Fitting a nanobody to a helical face of a DUF2508 protein

A helical surface that mixes aromatic rings with acids and lysines poses two problems at once. A binder has to cover greasy side chains, and it has to find partners for any charges it takes out of water. The target here, a DUF2508 domain-containing protein from Eubacteriales, presented just such a surface to a nanobody.

Target sequence: MEISLNKALNNVVKTSEAKALASERVILLKEIEKVKGELQKAYKNFDYVNDSLMVDYYTYQIKAYETMFEFLIKKAKTMGINEL

Starting nanobody: EVQVVESGGGLVQPGGSLRLSCAASGFTDSFSATAMAWYRQAPGNQHERVAIITLFLLEYYRDSVKGRFTISRDNAKNTGYLQMNSLKSEDTAVYYCATSSDPAALLGRKGLYWGQGTQVTVSS

Nothing here was measured; every structure and every effect on binding is a computed prediction. Residues are numbered sequentially along each chain, not by an antibody scheme.

At the start, the nanobody's CDR2 loop laid Ile52, Phe56, Leu58 and Tyr60 against the helices, and CDR3 added Leu107. Salt bridges linked its Arg49 and Arg62 to target Asp47, its Asp63 to target Lys44, and its Asp102 to target Lys63. A script chose the substitutions, building each variant on the best design so far, called the template.

1. The first variant changed Phe56 to Tyr and Tyr60 to Thr in CDR2. Phe56 had rested on target Phe69 and Glu70, and Tyr60 on target Leu39, Gln40 and Tyr43. With both substitutions in place, predicted binding fell. The nanobody could not be placed reliably on the target. Threonine may have been too small to replace a ring, though the two effects could not be separated.

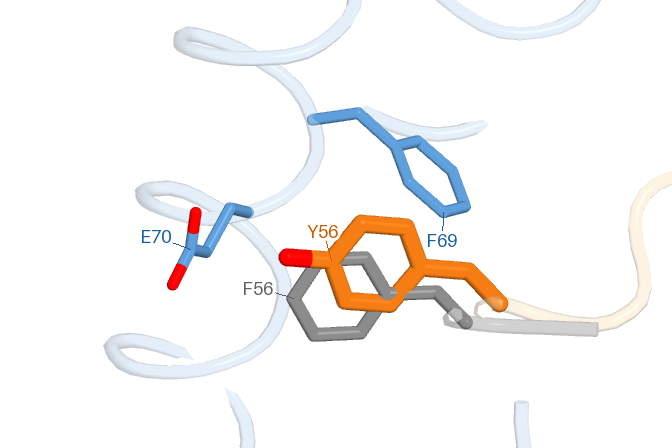
Phe56 to Tyr beside target Phe69 and Glu70, with the old side chain in gray, the new in orange and target residues in blue. Here and below, any dashes link polar atoms that lie close in one sampled model; the text goes by what most predictions agree on, which may be fewer bonds.

2. Glu59 to Leu in CDR2 came with Leu107 to Met in CDR3. Glu59 had only grazed target Gln40, while Leu107 sat against target Tyr43, Phe46 and Ile62. This variant underperformed the template in modelled binding. No dependable complex emerged. Flexible methionine might have suited that hydrophobic patch less well than leucine, but either change could have been responsible.

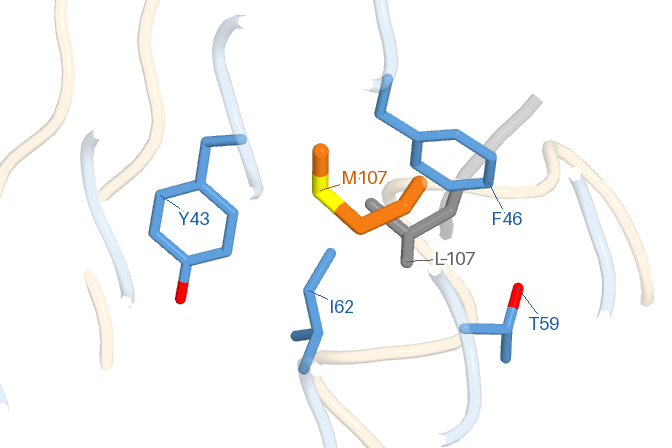
Leu107 to Met, with target Tyr43, Phe46, Thr59 and Ile62.

3. Pro103 to Ser and Gly108 to Arg altered CDR3 residues that had brushed target Tyr43 and Phe46, respectively. The pair boosted predicted affinity, and this variant became the template. Ser103 hydrogen-bonded to target Glu66, while Arg108 lay along target Thr59 and formed a salt bridge with target Asp56. Giving two acids a partner each probably helped, although neither substitution was tested alone.

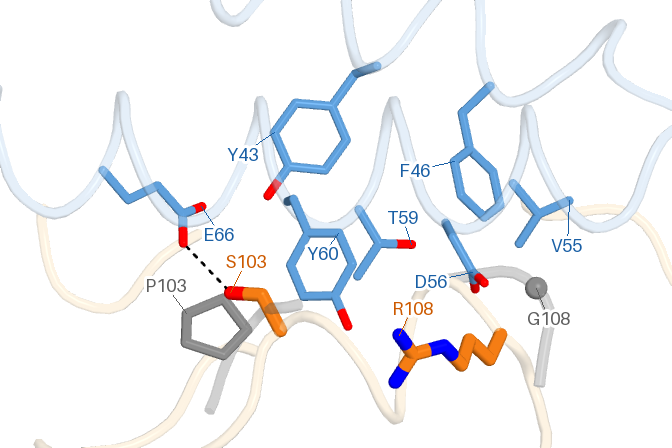
Gly108 to Arg and Pro103 to Ser, with target residues including Asp56, Thr59 and Glu66.

4. Tyr60 to Trp enlarged the ring that lay across target Leu39, Gln40 and Tyr43. The computed effect on binding was severely detrimental. The model no longer settled on a binding arrangement. Because this substitution stood alone, it suggested that the site had no room for tryptophan's fused rings.

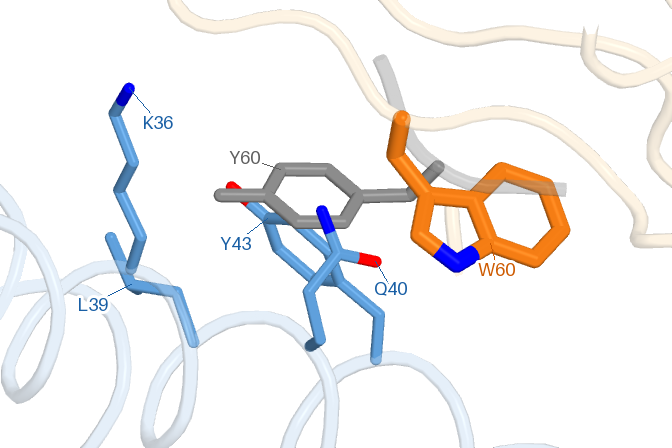
Tyr60 to Trp, with target Lys36, Leu39, Gln40 and Tyr43.

5. Tyr60 to Trp was next combined with Ala104 to Asp. The tyrosine had covered target Leu39, Gln40 and Tyr43, and the CDR3 alanine had just reached target Thr59. With these two in place, predicted binding fell sharply. The complex was again uncertain. Tryptophan alone had produced a large loss, so little could be learned about the aspartate.

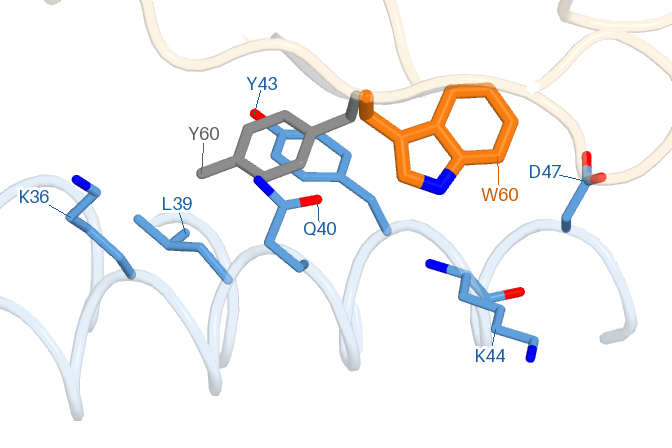
Tyr60 to Trp, with target residues including Leu39, Tyr43, Lys44 and Asp47.

6. Tyr60 to Met replaced the ring on target Leu39, Gln40 and Tyr43, and Ser103 to Asn replaced the hydrogen-bond partner of target Glu66. The variant's modelled binding lagged far behind the template's. Its geometry was too uncertain to read. Losing a flat packing surface, disturbing the hydrogen bond, or both could have accounted for the drop.

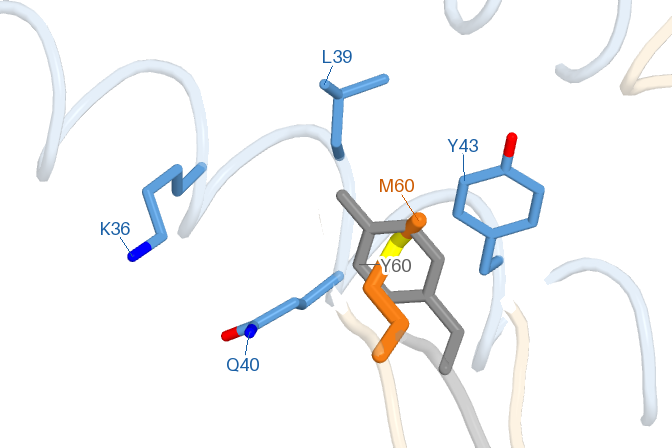
Tyr60 to Met, with target Lys36, Leu39, Gln40 and Tyr43.

7. Ala104 to Asn put an amide where a methyl group had lightly touched target Thr59. The substitution left predicted affinity about the same, and the template was kept. Asn104 made fuller contact with that threonine, but the cost of taking an amide partly out of water may have cancelled any gain.

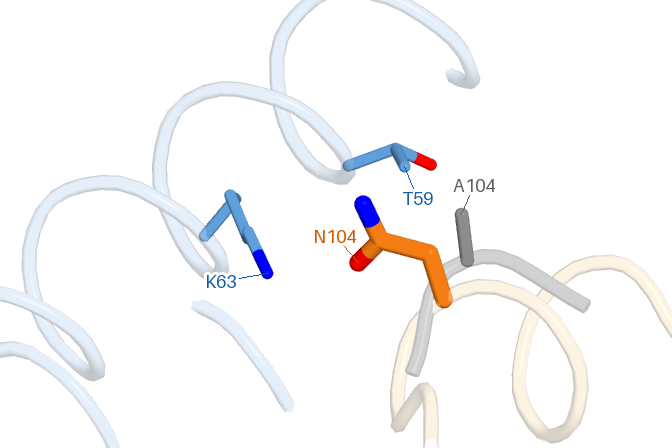
Ala104 to Asn, with target Thr59 and Lys63.

8. Tyr60 to Val swapped the ring spanning target Leu39, Gln40 and Tyr43 for a short, branched side chain. The predicted effect on binding was detrimental. Of those residues, Val60 reached only Tyr43. Nanobody Leu58 picked up target Leu39, but nanobody Asp63 lost its hydrogen bond to target Tyr48. Being hydrophobic was apparently not enough at position 60 without the reach of a ring.

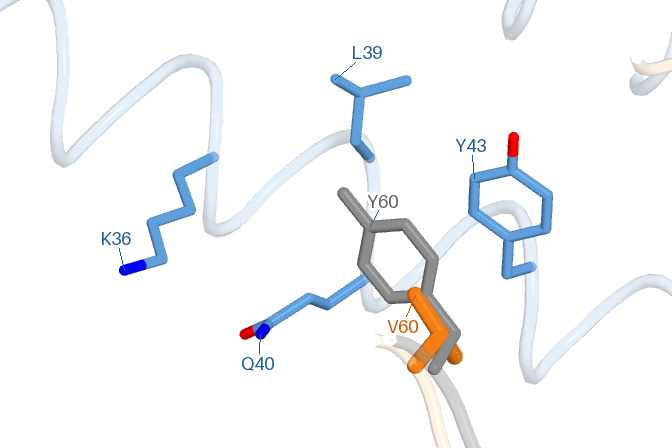
Tyr60 to Val, with target Lys36, Leu39, Gln40 and Tyr43.

9. Leu58 to Ile and Leu107 to Val moved two side-chain branches closer to the backbone. Leu58 had leaned on target Lys36 and Phe69, and Leu107 on target Tyr43, Phe46 and Ile62. With both in place, computed binding fell. The new residues kept the same partners, but nanobody Arg108 lost its salt bridge to target Asp56 and sat near the like charge of target Lys63. The shorter valine may have shifted CDR3, although its role was not isolated.

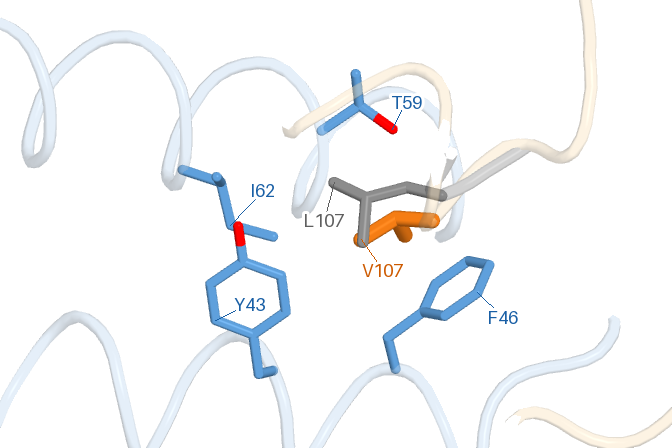
Leu107 to Val, with target Tyr43, Phe46, Thr59 and Ile62.

10. Ala35 to Pro in CDR1 accompanied Tyr60 to Phe. Ala35 had made no lasting contact with the target, whereas Tyr60 lay on target Leu39, Gln40 and Tyr43. This variant outperformed the template in predicted binding and replaced it. Phe60 kept the tyrosine's partners, and Pro35 found none. The contacts did not explain the gain, which might have come from shedding a hydroxyl or from stiffening the backbone.

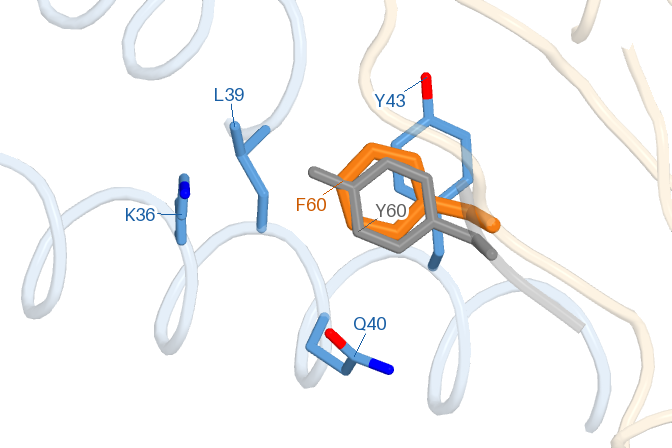
Tyr60 to Phe, with target Lys36, Leu39, Gln40 and Tyr43.

11. Phe60 to Tyr put the hydroxyl back beside target Leu39, Gln40 and Tyr43, while Arg108 to Trp replaced the residue engaging target Asp56 and Thr59. Together they badly compromised predicted affinity. No trustworthy placement remained. Earlier templates had accommodated tyrosine, so suspicion fell mainly on the bulky tryptophan, which could not form arginine's salt bridge.

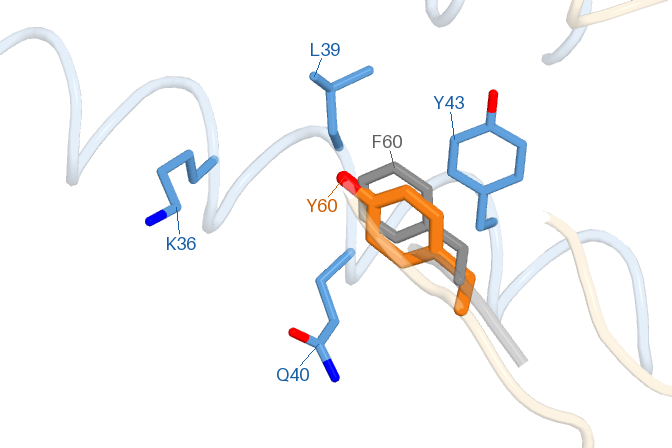
Phe60 to Tyr, with target Lys36, Leu39, Gln40 and Tyr43.

12. Phe60 to Met and Leu107 to Phe removed a ring from CDR2 and added one to CDR3. Phe60 had covered target Leu39, Gln40 and Tyr43, and Leu107 in this template touched target Tyr43, Phe46 and Thr59. The modelled effect on binding was strongly detrimental. The complex was left unresolved. Both positions bordered target Tyr43, so reshaping them may have spoiled the packing around it.

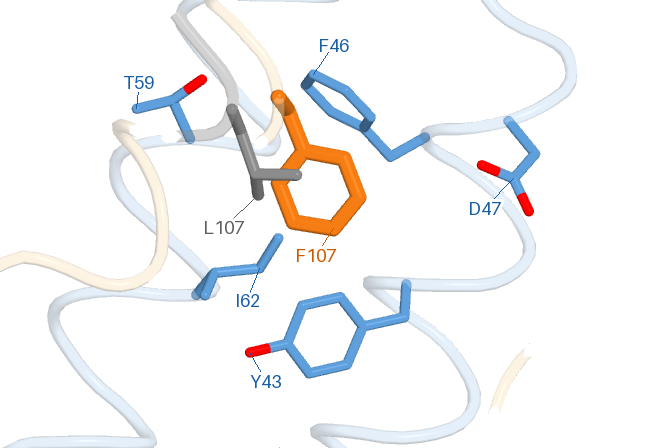
Leu107 to Phe, with target Tyr43, Phe46, Asp47, Thr59 and Ile62.

13. Thr54 to Val and Leu58 to Lys both lay in CDR2. Thr54 had skimmed target Tyr43 and Glu66, and Leu58 had rested against target Lys36 and Phe69. With this pair in place, predicted binding dropped steeply. No new contacts could be assigned with confidence. Repulsion between the new lysine and target Lys36 was a plausible cause, though losing threonine's hydroxyl could also have mattered.

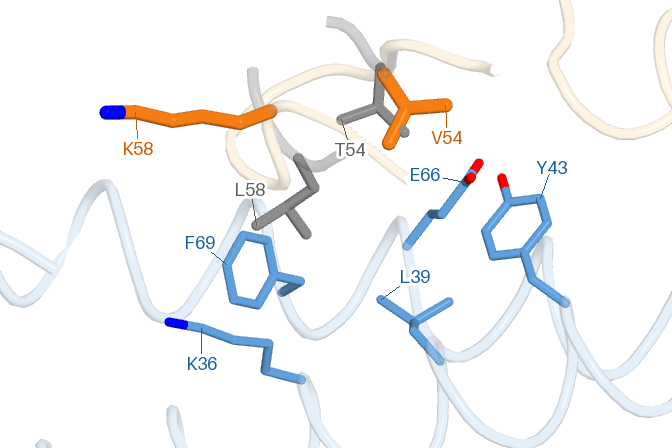
Leu58 to Lys and Thr54 to Val, with target Lys36, Leu39, Tyr43, Glu66 and Phe69.

14. Ala104 to Arg placed a long, positive side chain where alanine by now sat against target Thr59. The variant's computed binding fell far short of the template's. The model found no convincing way to dock it. Since asparagine had been tolerated here, arginine was probably too large, or its charge too close to target Lys63.

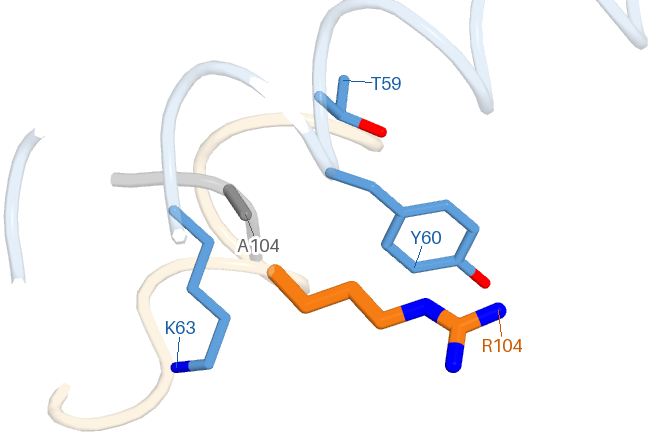
Ala104 to Arg, laid onto the earlier design's pose, with target Thr59, Tyr60 and Lys63.

15. Phe56 to Asn was paired with Lys110 to Glu. Phe56 had lain on target Phe69 and Glu70, while Lys110 in CDR3 had no regular partner on the target. The substitutions boosted predicted affinity and were carried forward. Asn56 retained contact with target Phe69 only, and Glu110 stayed unengaged. A small polar residue may have suited this spot, or the shift in charge may have helped; the contacts did not settle it.

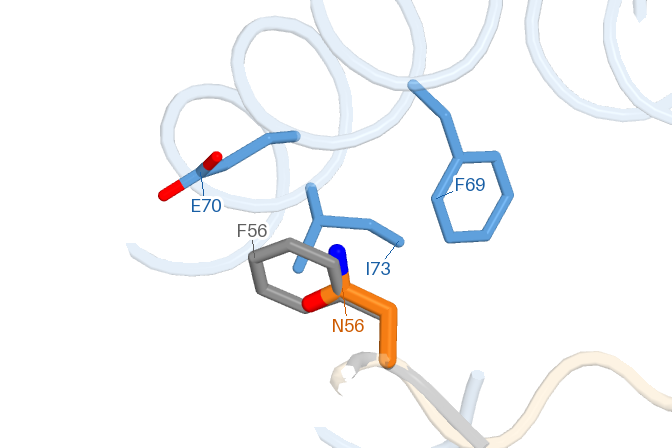
Phe56 to Asn, with target Phe69, Glu70 and Ile73.

16. Leu55 to Thr changed a CDR2 residue that had no persistent contact with the target. The predicted effect on binding was favorable, and the variant became the template. Thr55 did not engage the target either, but nanobody Asp63 regained the salt bridge to target Lys44 seen at the start. The benefit was presumably indirect, perhaps through the shape of the loop.

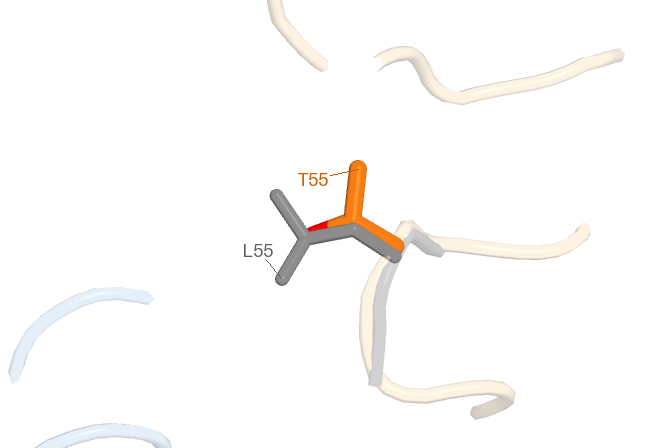
Leu55 to Thr, with no target residue close enough to be drawn.

That last template was the best design overall, with far better predicted binding than the start and a confidently modelled interface. It carried Ala35 to Pro, Leu55 to Thr, Phe56 to Asn, Tyr60 to Phe, Pro103 to Ser, Gly108 to Arg and Lys110 to Glu.

Final nanobody: EVQVVESGGGLVQPGGSLRLSCAASGFTDSFSATPMAWYRQAPGNQHERVAIITTNLLEFYRDSVKGRFTISRDNAKNTGYLQMNSLKSEDTAVYYCATSSDSAALLRREGLYWGQGTQVTVSS

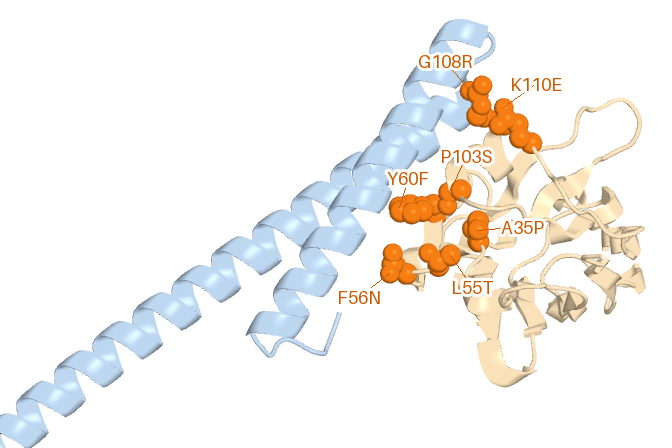
The final complex, with the target in pale blue, the nanobody in pale orange and side chains that differ from the start as orange spheres.

For this target, the predictions favored closely fitted hydrophobic side chains around its Tyr43, supplied by nanobody Ile52, Phe60 and Leu107, with Leu58 covering target Lys36 and Phe69. Position 60 did best with a single aromatic ring, and no variant that replaced either leucine came out ahead.

Around that core, they favored partners for the target's charges. Nanobody Arg49 and Arg62 met target Asp47, nanobody Asp63 and Asp102 met target Lys44 and Lys63, and nanobody Ser103 and Arg108 met target Glu66 and Asp56. Small polar residues suited nanobody positions 55 and 56, though only the change at 55 was tested alone.

The clearest things to avoid in the nanobody, by these predictions, were tryptophan or valine at 60 and arginine at 104. Paired substitutions also argued, less firmly, against methionine or threonine at 60, lysine at 58, and giving up the salt bridge at 108.